# Tuning a minibinder against HsaB

The surface covered by the binder on HsaB, the reductase subunit of a bacterial flavin-dependent monooxygenase, combined a serine-rich loop, an arginine-bearing helix and a patch of aromatic and small residues. The binder was a helical protein of 65 residues.

Target sequence: MTTMTIDPREFRDALSHFPSGITIISGIEGDEPVGFTCQSFYSVSVDPPLVSFSVMKTSSSYPRIRPSGRFCVNVLTHSQQALSNQFARSGSDKWAGVRWHPSQLGNPVITGTVMWLDCVAWAEHDVGDHLIVVGQVTEMSNPDWHKGDPLLFFRGAYHKLQH

Starting binder: QPVEFTPEQQAAFEELERLADENPEALRAFQKKEGSEEDLGWLVRMGVISPEEALAQFRRFLAEQ

Folding the sequences together gives this model.
């Protein structure tokens, strides 16, 4: 029986050729907004309406969101590249200068995004060095919100659509 | 547009990658200590932390093990 060993750098490089958007996963801890940058967002189901994201087990933010059982997915526009970097940092000042309002569930909804999905936790899966978190969508941005081009990630860099 | 490193930044990034590949458990421990939201290579490529600073931080961590 032959086994293959996949080199981690080669694997990341290969994965980087699958383009994605960029999201901020947001939640609340007591009265404090919490959030982190997440590239690994995906749709799961239409009925019920489910989405998922993957988060590193090293995350300092997800353990603060997790107890609430709810979160919001905020899909960034191309002009929000700095915001993506801000929420990717470890540390206490992620929300400096960020405009947001609470969703019906109380999660932060970041202003000016392409689209947002507010969720209750549905399932969680322990998968290697990540957790896969599934949420059931209970509120979402309306069509008037869906403006602007998304922030894209491809081959290790931010991109925007060309018109 | 892709972010491009200077030659010095590129060299620092390549050295960081080499050390990380040689020390996978130490990389995992470092990222846990830092509370990392994303993998270290991602943070460097996106400009969240410079290649030089990331390399210096990881080298310090390795020296302390």

At the start, the binder's first helix lay against target R9, the loop after its second helix ran along target T58 to S61, and its third helix covered target A88, F153 and Y158. All structures, and all judgments of how a change affected binding, were computed rather than measured. A script chose the changes and applied each step to the running best.

## Step 1: R28S/E37W

R28S/E37W scored below the starting design. Binder R28 had only grazed target T58, whereas E37 had hydrogen-bonded to target S59, S60 and S61 and formed a salt bridge with K94. The variant could not be placed reliably. Losing the carboxylate was the likelier cause, though the two changes were not separated.

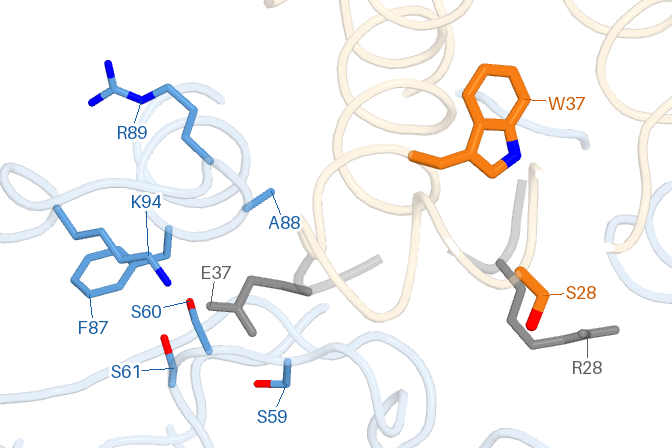
R28S/E37W overlaid on the earlier pose, with old side chains gray, new ones orange and target residues, including S59, S60, S61 and K94, blue. The close-ups each come from a single predicted structure, whose polar contacts are dashed; the discussion ignores those that don't recur across predictions.

## Step 2: E34D

E34D was predicted to boost binding and became the running best. Binder E34 had made a backbone hydrogen bond to target S90; D34 formed a salt bridge with target R89. Nearby, binder G35 traded a backbone bond with target S60 for one with S90, E37 gained one with target A88, and some contacts with target K57 and T58 were lost. The shorter side chain may have helped by letting the adjoining loop settle differently.

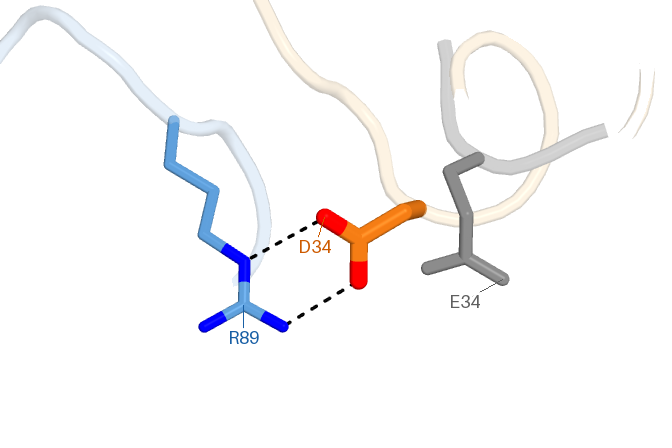
E34D beside target R89.

## Step 3: E37D

With E37D, the design scored far below the running best. The glutamate had packed against target F36 and A88 while reaching the three serines and K94. Aspartate kept the charge but gave no dependable pose, suggesting that a side chain one methylene shorter could not span this site.

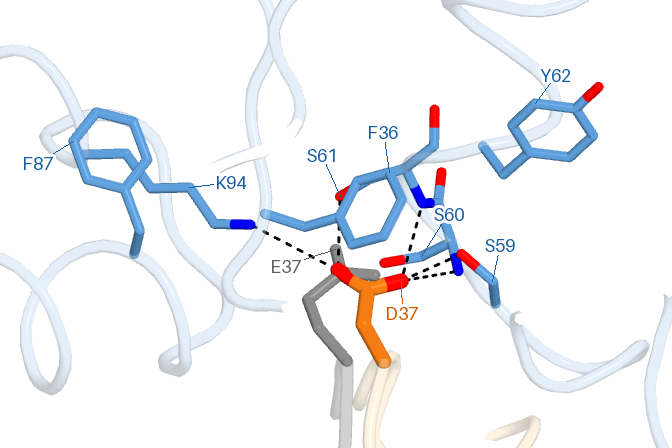
E37D with target F36, S59, S60, S61 and K94.

## Step 4: S36A/E38V

S36A/E38V scored above the running best, and both changes were carried forward. Binder position 36 brushed the same target residues before and after. E38 gave up a hydrogen bond to the backbone of target Q39, and V38 lay lightly against target T37, M56 and A88. Reduced polarity may have suited those neighbours, but the contacts did not clearly explain the gain or assign it to either change.

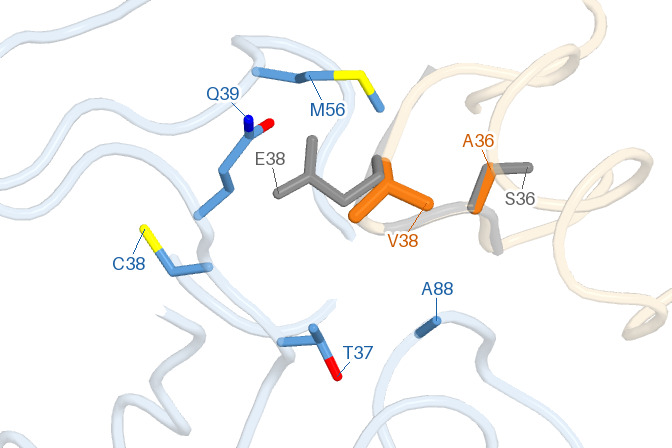
S36A/E38V near target T37, Q39, M56 and A88.

## Step 5: L43F

L43F was predicted to diminish binding sharply. In the binder's third helix, L43 had rested on target A88, and the phenylalanine variant had no convincing placement. An alanine lets a helix approach closely, probably leaving too little room for a rigid ring.

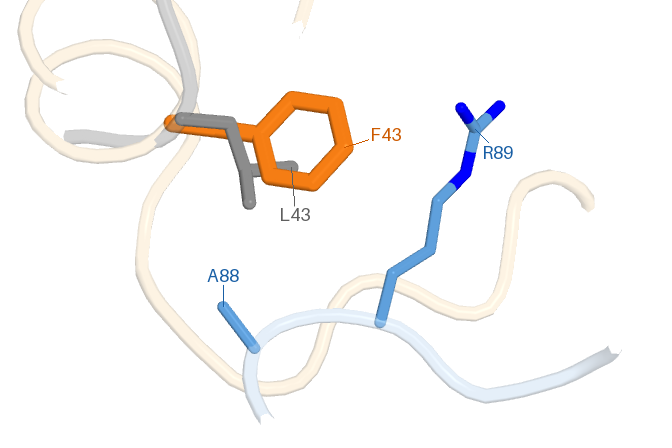
L43F beside target A88 and R89.

## Step 6: E17Q

E17Q scored far below the running best. From the binder's first helix, E17 had formed salt bridges with target R9 and R12. Glutamine has nearly the same shape but no charge, so the variant's uncertain pose suggested that charge pairing helped hold this helix in place.

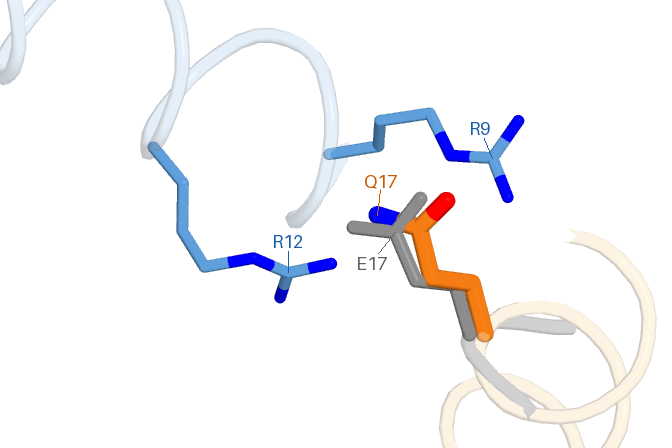
E17Q laid onto the earlier pose, with target R9 and R12.

## Step 7: Q1F/K32R

Together, Q1F/K32R greatly diminished predicted binding. The binder's terminal Q1 had scarcely reached target Q81 and Y158, while K32, in the second helix, had leaned on target T58. No reliable complex emerged. These modest contacts did not explain so large a loss, and neither change could be singled out.

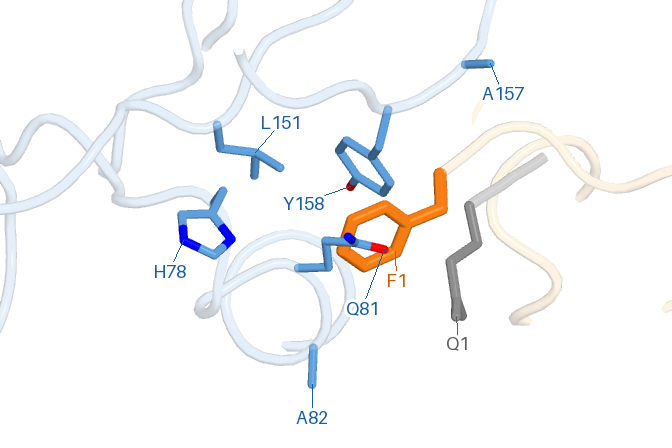
Q1F superimposed on the earlier pose near target Q81, A157 and Y158.

## Step 8: E37I

The E37I variant scored far below the running best. Isoleucine could offer neither hydrogen bonds to target S59, S60, S61 and S90 nor a charge for K94, and the binder's position was left unresolved. Hydrophobic packing was apparently no substitute for that polar network.

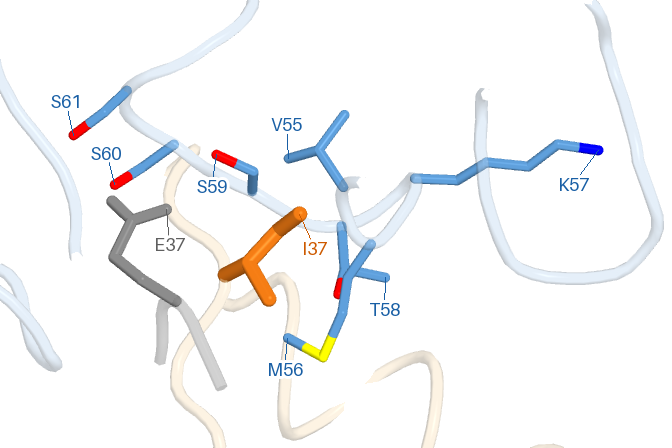
E37I on the earlier pose, alongside target V55 to S61.

## Step 9: Q31T

Q31T was predicted to diminish binding substantially. Binder Q31 had made only glancing contact with target M56 and T58, too little to account for the lack of a trustworthy pose with threonine. One possibility was that a beta-branched residue, generally unfavourable in helices, disturbed the binder's second helix.

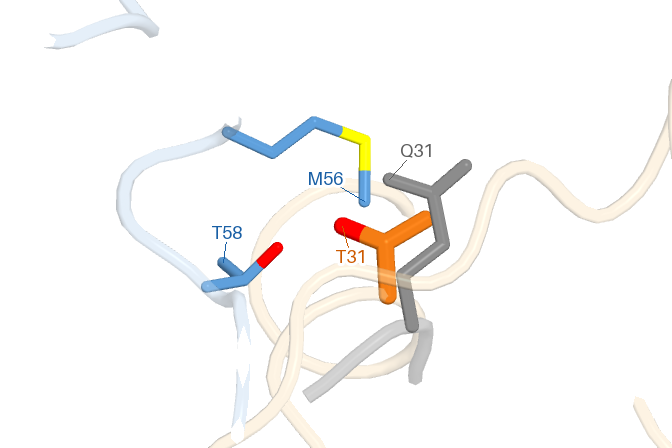
Q31T overlaid on the earlier pose beside target M56 and T58.

## Step 10: M46F

M46F left the design scoring far below the running best. M46, in the binder's third helix, had nestled against target F153, A157 and Y158, with its backbone hydrogen-bonded to N85. The variant could not be positioned with confidence. Despite the aromatic neighbours, the site may have needed a flexible chain that could bend around them.

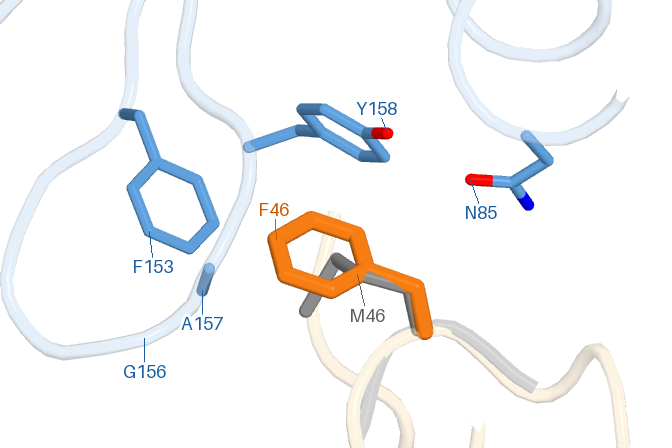
M46F on the earlier pose, with target N85, F153, A157 and Y158.

## Step 11: E37K

Predicted binding diminished steeply with E37K. The change put a positive charge where the binder's glutamate had paired with target K94 and accepted hydrogen bonds from the serines. No clear binding mode remained, plausibly because lysine both repels another lysine and lacks the carboxylate's acceptor oxygens.

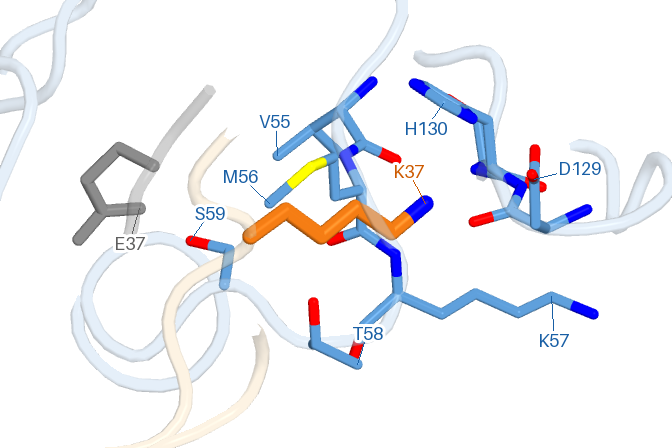
E37K laid onto the earlier pose near target M56, T58, S59 and D129.

## Step 12: D21V/M46Y

D21V/M46Y scored far below the running best. Valine removed the first-helix acid that had paired with target R12, and tyrosine put a ring where methionine had fitted against target F153 and Y158. The pose was uncertain. Either change could have been responsible, although M46F had already cast suspicion on a ring at this position.

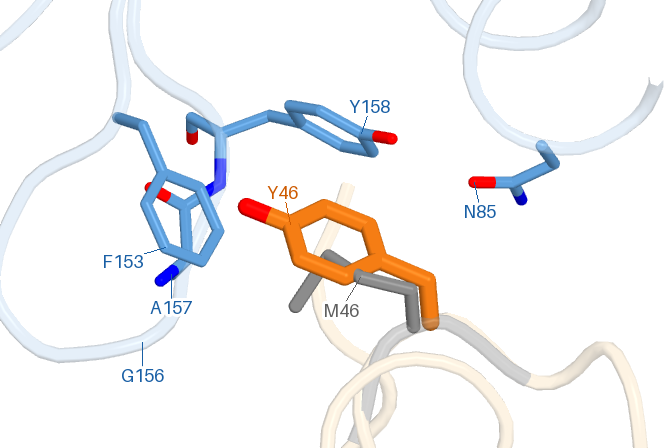
M46Y superimposed on the earlier pose beside target F153, A157 and Y158.

## Step 13: E37Y

E37Y was predicted to diminish binding severely. Tyrosine's single neutral hydroxyl, on a bulky ring, probably could not replace the glutamate's bonds to the target serines and K94. The variant found no well-defined position.

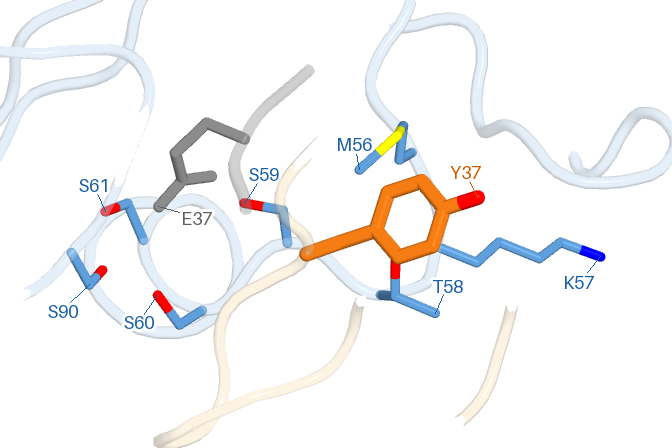
E37Y on the earlier pose, with target S59, S60, S61 and S90.

## Step 14: M46R

M46R scored about level with the running best and was not kept. Arginine preserved methionine's packing against target F153, A157 and Y158 and the backbone bond to N85. It added a hydrogen bond to the backbone of target G156, and binder W42 gained contact with target A88, without net benefit. A long, flexible chain seemed to fit where rings had not.

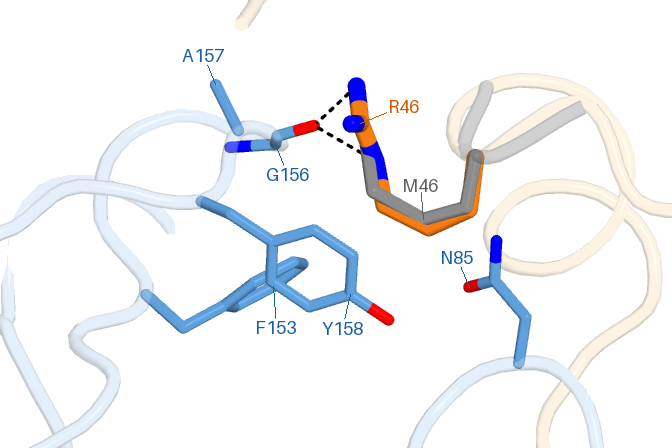
M46R among target N85, F153, G156, A157 and Y158.

## Step 15: W42M

W42M was predicted to boost binding greatly and joined the running best. In the binder's third helix, W42 had lain against target I22 and F153. Methionine kept the F153 contact and packed against target Q39 in place of I22. The slimmer, more adaptable side chain may have let the helix sit more comfortably.

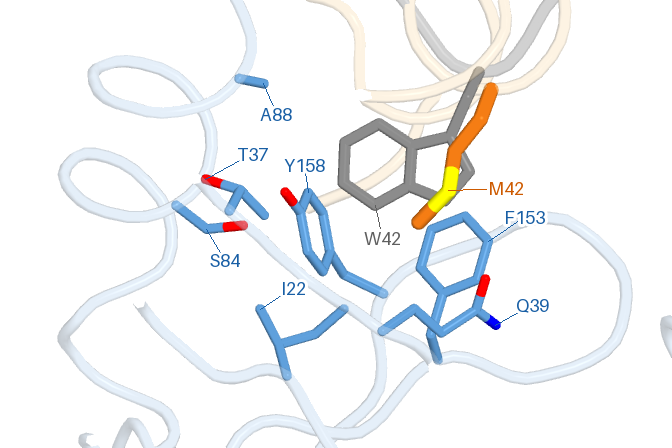
W42M with target I22, Q39, A88 and F153.

## Step 16: E37Y

Tried again with M42 in place, E37Y scored far below the running best. Binder E37 had still engaged target S59, S60, S61 and K94, and tyrosine again yielded no credible pose. The altered third helix apparently could not make up for losing that network.

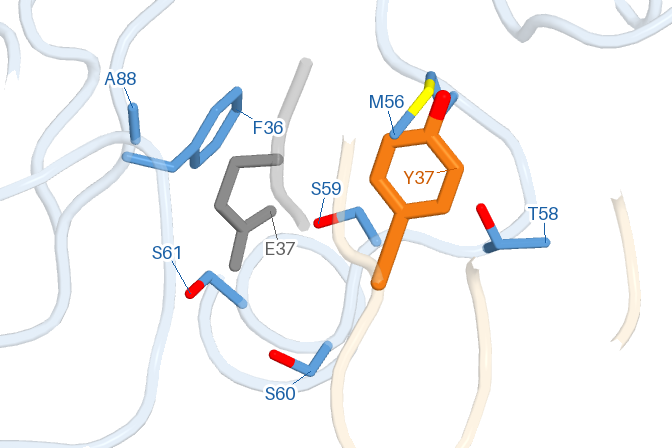
E37Y overlaid on the earlier pose near target F36, S59, S60, S61 and A88.

## Step 17: D34S

D34S left predicted binding essentially unchanged, and D34 was retained. Serine lost the salt bridge with target R89 and merely skimmed S90. This suggested that the earlier gain from E34D owed more to a short side chain than to the charge pair.

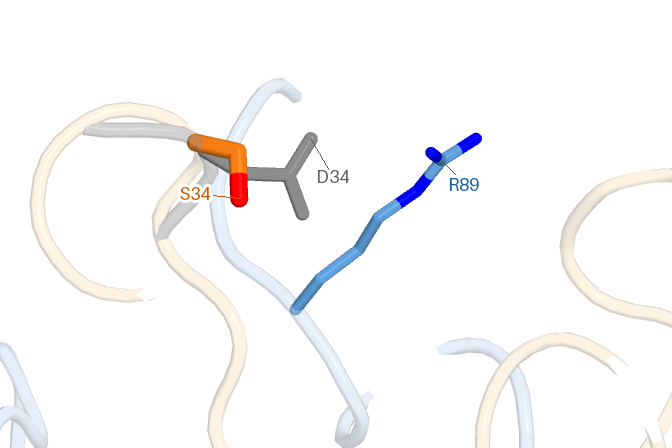
D34S beside target R89.

## The final design and what the predictions favor

The best design overall came from step 15 and carried E34D/S36A/E38V/W42M. It scored far above the start, with a confidently predicted interface.

Final binder: QPVEFTPEQQAAFEELERLADENPEALRAFQKKDGAEVDLGMLVRMGVISPEEALAQFRRFLAEQ

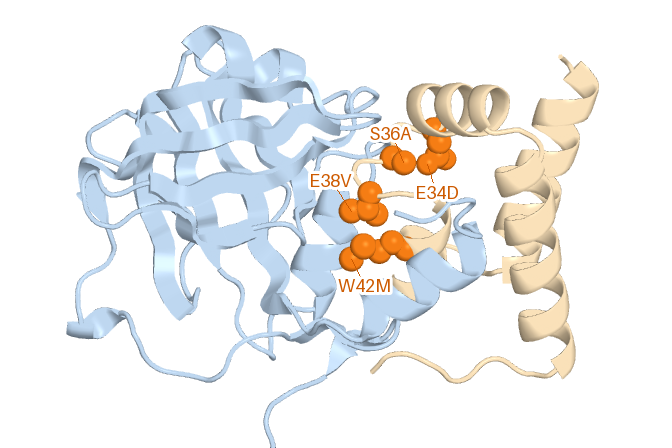
The whole final complex, with the target pale blue, the binder pale orange and side chains that differ from the start as orange spheres.

The predictions most consistently favored glutamate at binder position 37, apparently for having both the reach and the charge to engage target S59, S60, S61 and K94. They also favored an acid at binder position 17, facing target R12. Binder D21 paired with the same arginine but was never changed alone.

On the binder's third helix, they favored non-aromatic packing: methionine at 42 against target Q39 and F153, leucine at 43 against target A88, and methionine or arginine at 46 against target F153 and Y158. Binder position 34 did well with a short side chain, charged or not, while A36 and V38 were supported only as a pair.

The changes to avoid, by these predictions, were shortening E37 or removing its negative charge, neutralizing E17, putting threonine at binder position 31, and placing aromatic rings at binder positions 42, 43 or 46, even where the target's own surface was aromatic.